The target is a DUF1659 domain-containing protein from Clostridia.

Target sequence: MAVEVRPTVTRLRINMDYGTDANGRKLTRSKSFNNVKPDAADQTIFDVAIALADLQEHPVTAIRKVSESDLVEA

Starting nanobody, numbered sequentially: QVQLQESGGGLVQAGGSLRLSCTTSGFTSDYYILSWFRQAPGEEREFVGRILVIKGSTRYADSVKGRFTISRDNAKNTFYLQMNSLKTEDTAVYYCAAFDFRRNRDYWGQGTQVTVSS

Here is the predicted structure of the unmutated complex.
Amino acid sequence: MAVEVRPTVTRLRINMDYGTDANGRKLTRSKSFNNVKPDAADQTIFDVAIALADLQEHPVTAIRKVSESDLVEA
Amino acid sequence: QVQLQESGGGLVQAGGSLRLSCTTSGFTSDYYILSWFRQAPGEEREFVGRILVIKGSTRYADSVKGRFTISRDNAKNTFYLQMNSLKTEDTAVYYCAAFDFRRNRDYWGQGTQVTVSS
Repeated sequence: MAVEVRPTVTRLRINMDYGTDANGRKLTRSKSFNNVKPDAADQTIFDVAIALADLQEHPVTAIRKVSESDLVEA
Repeated sequence: QVQLQESGGGLVQAGGSLRLSCTTSGFTSDYYILSWFRQAPGEEREFVGRILVIKGSTRYADSVKGRFTISRDNAKNTFYLQMNSLKTEDTAVYYCAAFDFRRNRDYWGQGTQVTVSS
């Protein structure tokens, strides 16, 4: 029995720094961009993330590719 | 190792100007965001402005737009925050921070005190 990975969904998520609350906890906001082609090159996704960061007023503090896949029997 | 060090804080009268510096070391490329934040005693830390270093594009908080400007020196190892038309409510510790796209992490300076007297 062989198991294969079937890609299903790819997202680009960015986190932004909104400062801290009164207790010193970091305030973070996230945006997710769901229209990433599953076969897009990682360098292309990275370049898009930088362009999206430039559109944000607040500074980005994390860039994450989020991928989901099914495990299926070959 | 990435390091950030602020300098140039001090006492200034309202309506005056002051220029802060953030000296950077350890970056191997311009793929980072350099940001300024400030915090007054008993208050939340708030965003002041940022520059996307590779493009040179800037954004500012509404409270400082038109008064504060971020720039970089010709040697590319120091960023400035030019603060004009200072108000007493600008009194705070000012921090520079950076997010490095290539390492996917942030770095913080230790802060410099700015005090604006009436």

All structures and binding effects described here are computed, and none is measured.

The first step changes the binder from L to N at position 52 in CDR2 and from R to L at position 105 in CDR3, and the pair is expected to enhance affinity. L52 lies against target I50 and D54, whereas N52 keeps only D54, a plausible partner for a polar amide. Position 105 has no lasting contact either way. In the binder's framework, R45 gains a hydrogen bond to the target's D17 backbone and a contact with its P59, F37 trades target D17 for H58, and S35 and E44 lose contacts. Neither edit can be credited alone, and both enter the template, the best design so far.

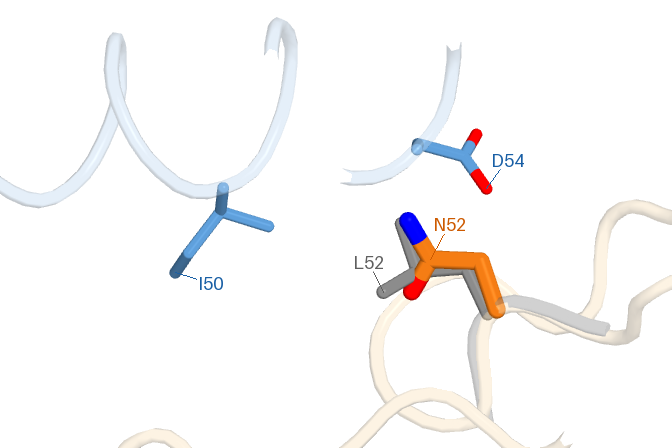
L to N at position 52 near target I50 and D54, with the old binder overlaid on the new pose (old side chain gray, new orange, target blue). Throughout, dashed lines are the polar contacts of just the one model drawn; only those that persist from model to model count as bonds in the text.

Changing R to F at position 50 in CDR2 together with N to Y at position 104 in CDR3 is predicted to be strongly deleterious. In the template, R50 hydrogen bonds to the backbone of target D54 and Q56, and N104 to that of target I63. The variant cannot be placed reliably. Loss of these bonds is a likely cause, although the two effects cannot be separated.

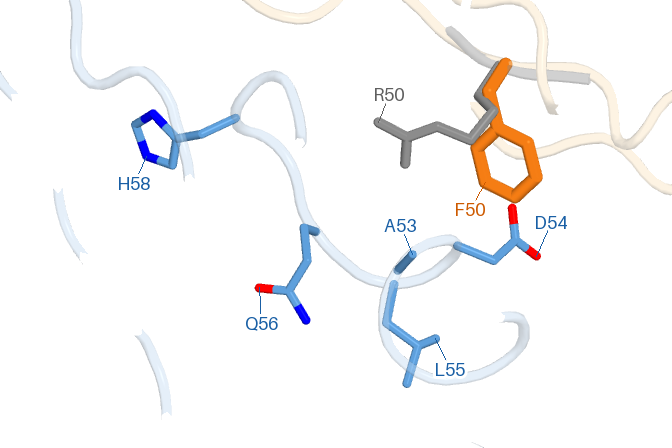
R to F at position 50, overlaid on the template pose near target A53, D54, L55, Q56 and H58.

With D to V at position 106 in CDR3, predicted affinity is much lower. The aspartate rests against target T61, and no dependable binding mode emerges for the valine variant. A short side chain that branches next to the backbone may fit poorly beside this target strand.

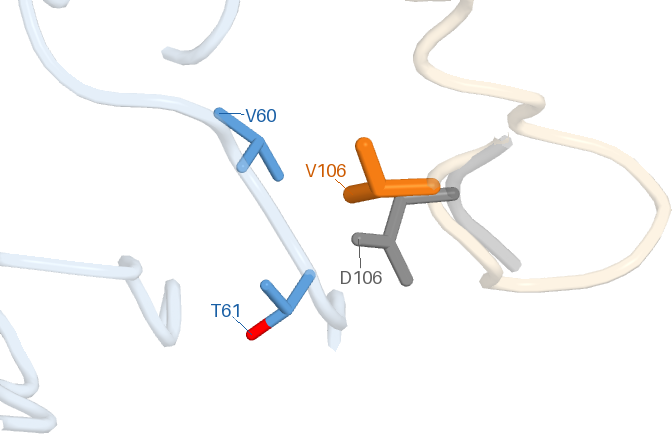
D to V at position 106, overlaid on the template pose near target V60 and T61.

An edit of F to M at position 101 in CDR3 is predicted to destabilize the complex greatly. F101 sits in a hydrophobic patch formed by the target's helical F46, I50 and A53 and its strand residue I63. The variant's placement is uncertain, but the result suggests that a flexible nonpolar chain cannot replace the flat, rigid ring.

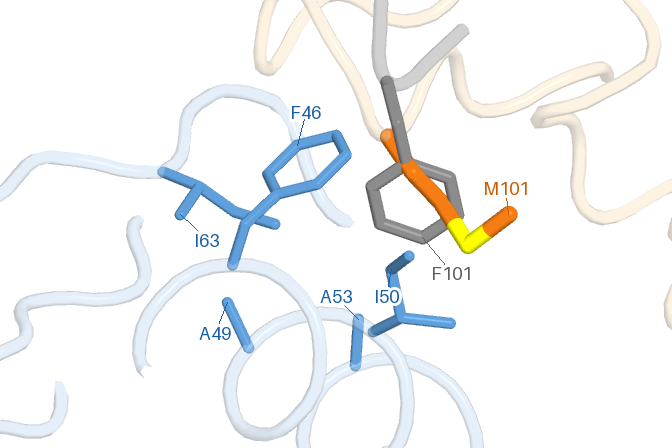
F to M at position 101, overlaid on the template pose near target F46, A49, I50, A53 and I63.

The next step combines S to E at position 57 in CDR2 with F to W at position 101, and the variant is predicted to bind far worse. Its contacts cannot be assigned. S57 only grazes target D54, so glutamate could bring like charges together, while tryptophan may be too large for the patch that holds the binder's F101. Either edit could be responsible.

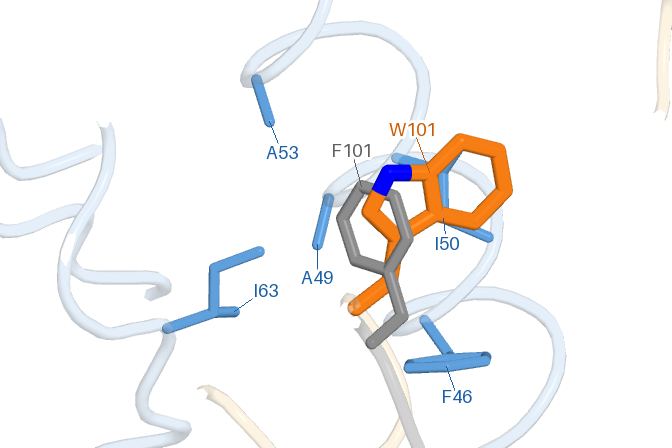
F to W at position 101, overlaid on the template pose near target F46, A49, I50, A53 and I63.

Two CDR2 edits, I to T at position 54 and S to Y at position 57, are together expected to reduce affinity. The binder's I54 packs against target I50, and its S57 brushes target D54, but neither replacement keeps a steady contact. The smaller, more polar threonine may give up useful hydrophobic cover of the helix, though the tyrosine could also contribute.

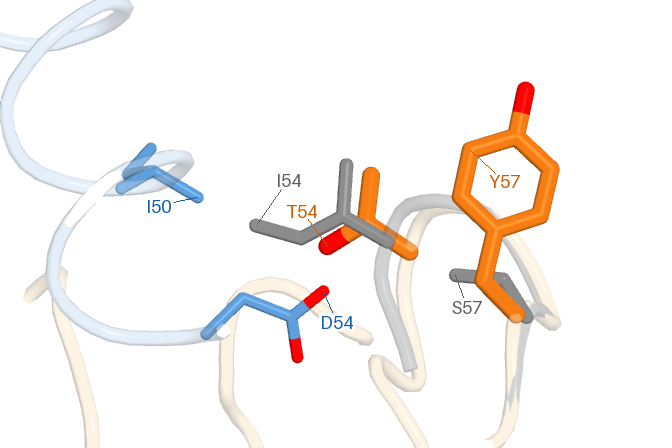
I to T at position 54 and S to Y at position 57, with target I50 and D54.

Changing N to R at position 52 is predicted to be strongly deleterious. N52 lies against target D54, and although arginine might seem a natural partner for that acid, the variant has no convincing pose. The long side chain may not fit where the binder's R50 already engages the same residue.

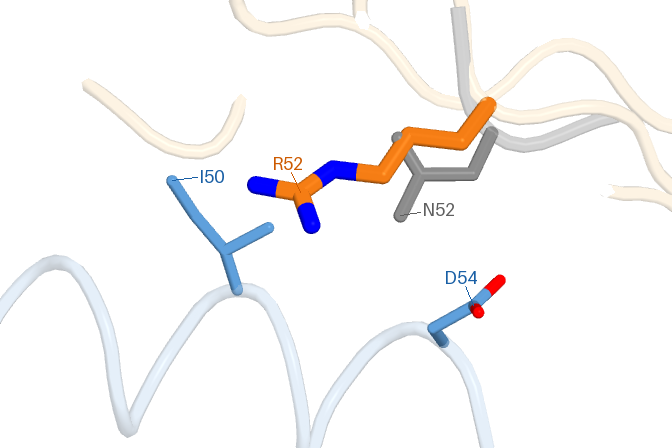
N to R at position 52, overlaid on the template pose near target I50 and D54.

After an edit of R to A at position 59 in CDR2, predicted affinity is far lower. R59 makes only glancing contact with target D54, L55 and E57, and the variant cannot be positioned with confidence. Such light contacts do not explain so large an effect, though a positive charge near two target acids may matter.

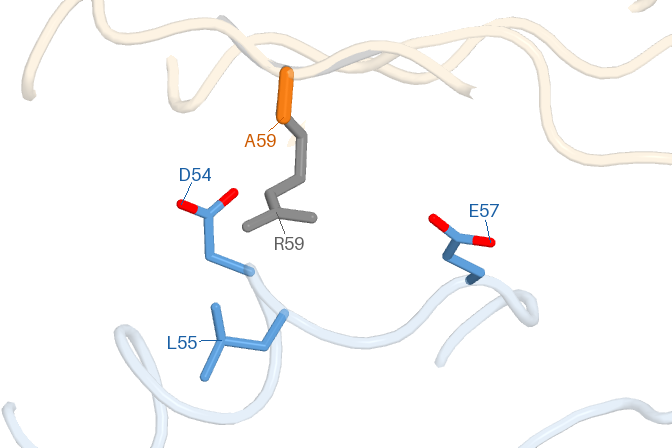
R to A at position 59, overlaid on the template pose near target D54, L55 and E57.

The variant with S to R at position 57 is predicted to bind worse. Like serine, arginine only skims target D54, so the added charge yields no salt bridge. Elsewhere, binder R59 gains a hydrogen bond to the target's D54 backbone, while Y31 in CDR1 loses its contact with target I50. The lost packing may outweigh the new bond.

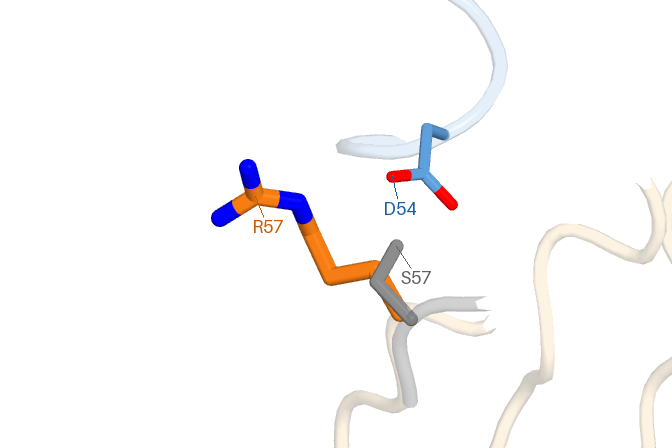
S to R at position 57, with target D54.

Pairing F to E at position 99 with F to V at position 101, both in CDR3, is expected to reduce affinity sharply. F99 lies along target V60, T61, A62 and I63, next to the patch covered by the binder's F101. No reliable complex emerges. Placing a charge on this largely nonpolar surface and shrinking the neighboring side chain could each be costly.

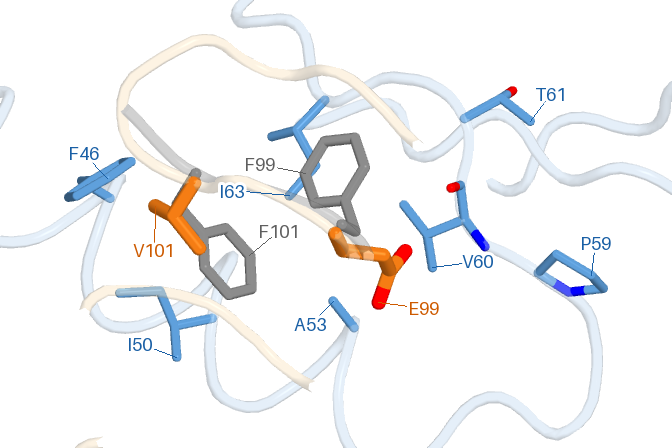
F to E at position 99 and F to V at position 101, overlaid on the template pose near target F46, I50, A53, P59, V60, T61 and I63.

An edit of R to L at position 59 is predicted to destabilize the complex severely. What replaces the light contacts with target D54, L55 and E57 is unclear, because the pose is uncertain. Since leucine and alanine both fare badly, arginine's charge or hydrogen bonding probably matters more than nonpolar bulk.

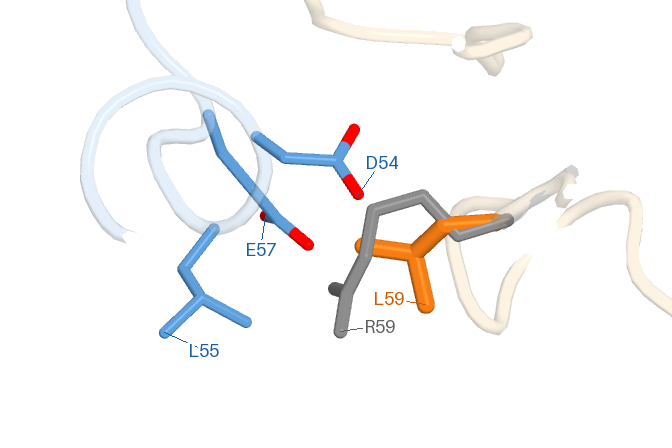
R to L at position 59, overlaid on the template pose near target D54, L55 and E57.

With N to L at position 104, the nanobody is predicted to bind much worse. N104 hydrogen bonds to the backbone of target I63, which a leucine side chain cannot do. The variant lacks a trustworthy pose, but this single edit supports a need for a polar partner at the target strand.

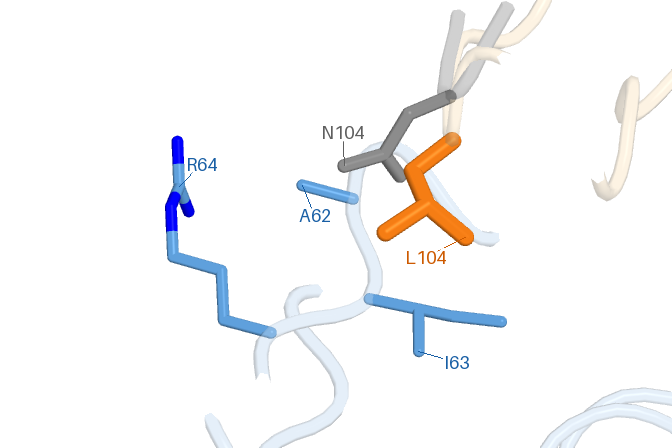
N to L at position 104, overlaid on the template pose near target A62, I63 and R64.

Changing D to L at position 106 is predicted to be beneficial. Leucine keeps the contact with target T61 and also reaches target P59, while binder R59 gains a hydrogen bond to the target's D54 backbone. Given the valine result, leucine's reach and shape are a likelier explanation than hydrophobicity alone. The edit joins the template.

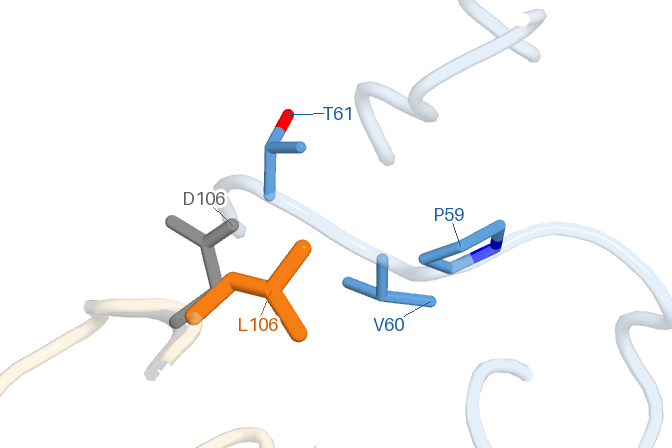
D to L at position 106, with target P59, V60 and T61.

The following step, D to N at position 30 in CDR1, gives higher predicted affinity. Neither residue has a persistent contact with the target, so contacts do not explain the gain. Removing a negative charge might help at a site with several acidic residues. The template now carries N30 as well.

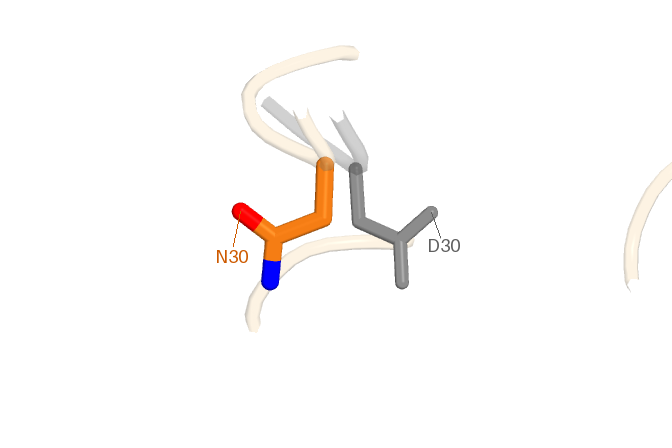
D to N at position 30, with no target residue close enough to be drawn.

An edit of F to I at position 99 is expected to reduce affinity greatly. The ring spans target V60 through I63, and with isoleucine the binder has no well-defined placement. A smaller, branched side chain probably cannot cover the same stretch, even though it is hydrophobic.

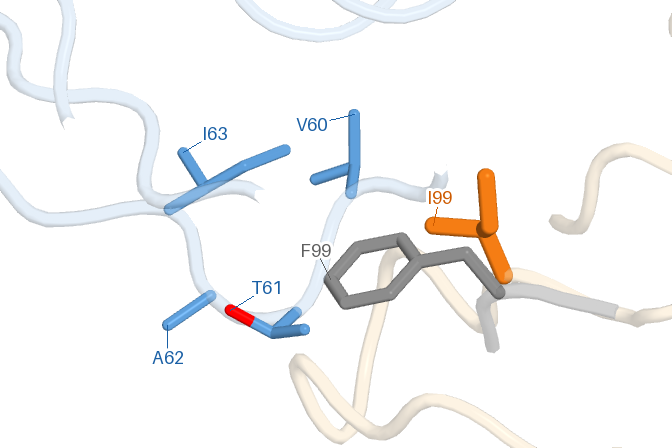
F to I at position 99, overlaid on the template pose near target V60, T61, A62 and I63.

Applied to the updated template, N to R at position 52 is again predicted to be strongly deleterious. Here N52 both touches and hydrogen bonds to target D54. Arginine instead lies against target I50, and binder I54 loses its own contact with that residue. The long side chain appears to miss the acid and displace a hydrophobic neighbor.

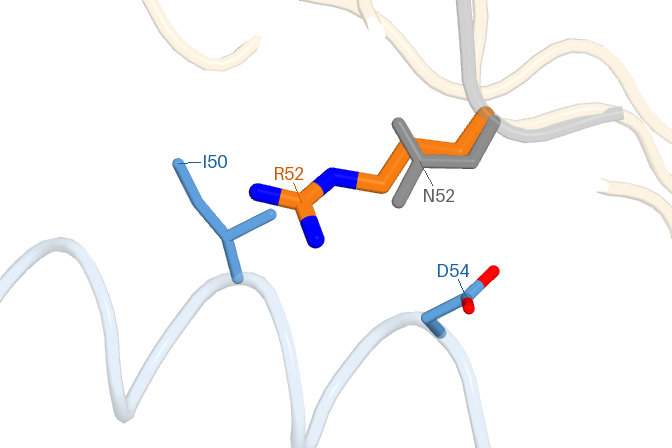
N to R at position 52, with target I50 and D54.

Combining N to F at position 52 with L to N at position 106 lowers predicted affinity. F52 covers target I50, A53 and D54 but lacks the hydrogen bond to D54. N106 contacts target T61 and bonds to its backbone, but no longer reaches target P59. Nearby packing also shifts: binder I33 moves from target A53 to P59 and V60, and binder Y31 and F37 lose target F46 and H58, respectively. The new contacts apparently do not repay those lost, and neither edit can be blamed alone.

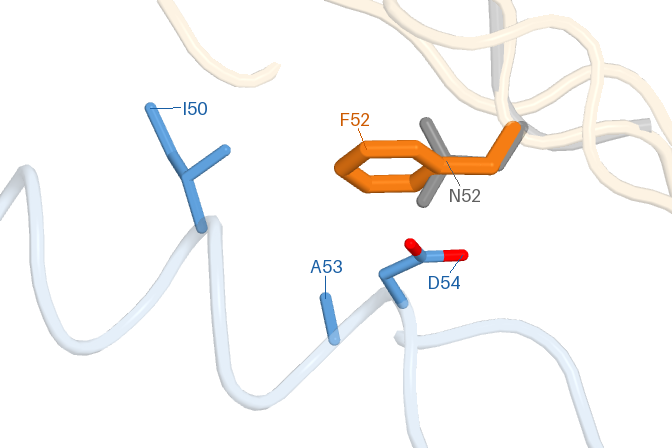
N to F at position 52 near target I50, A53 and D54, with the old binder overlaid on the new pose.

With L to R at position 106, the nanobody is predicted to bind far worse. The template's leucine rests against target P59 and T61, whereas the arginine variant is placed too uncertainly for its contacts to be assigned. A long, charged side chain probably suits this spot less well than a nonpolar one that is just long enough to reach the proline ring. The template keeps L106.

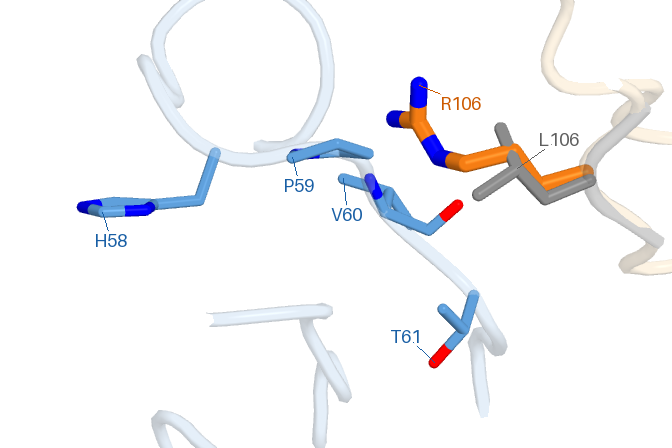
L to R at position 106, overlaid on the template pose near target H58, P59, V60 and T61.

The best design overall carries D to N at position 30, L to N at position 52, R to L at position 105 and D to L at position 106. It is predicted to bind far better than the starting nanobody, with moderate confidence in the modelled interface.

Final sequence: QVQLQESGGGLVQAGGSLRLSCTTSGFTSNYYILSWFRQAPGEEREFVGRINVIKGSTRYADSVKGRFTISRDNAKNTFYLQMNSLKTEDTAVYYCAAFDFRRNLLYWGQGTQVTVSS

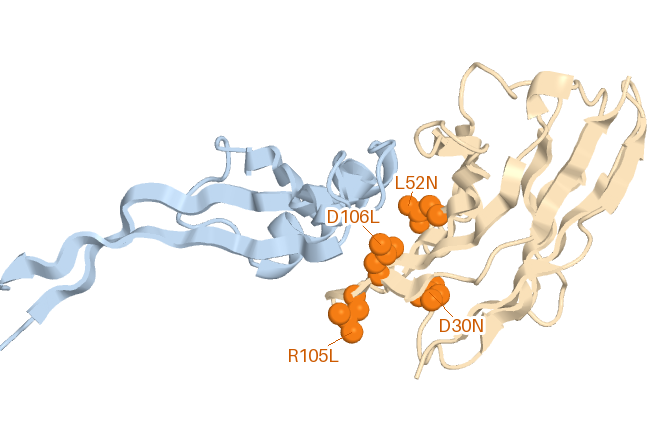
The whole final complex, with the target pale blue, the binder pale orange and side chains that differ from the start as orange spheres.

Against this target, the predictions favor a hydrophobic CDR3 surface of particular shape: phenylalanine at 99 along target V60 to I63, phenylalanine at 101 against target F46, I50, A53 and I63, and leucine at 106 on target P59 and T61. Binder Y31 and I54 extend the cover of the helix, while framework F37, R45 and W108 surround target P59. Around this core, the predictions favor polar binder residues: N104 for the target's I63 backbone, R50 and N52 for target D54, and R59 near target E57, although R50 is edited only as part of a pair. Neutral asparagine is preferred to aspartate at binder position 30, and the separate value of L105 is unknown. The predictions disfavor replacing either CDR3 phenylalanine with an aliphatic residue, putting nonpolar side chains at 59 or 104, placing valine or arginine at 106, and adding arginine at 52 or 57 merely because an acid lies nearby.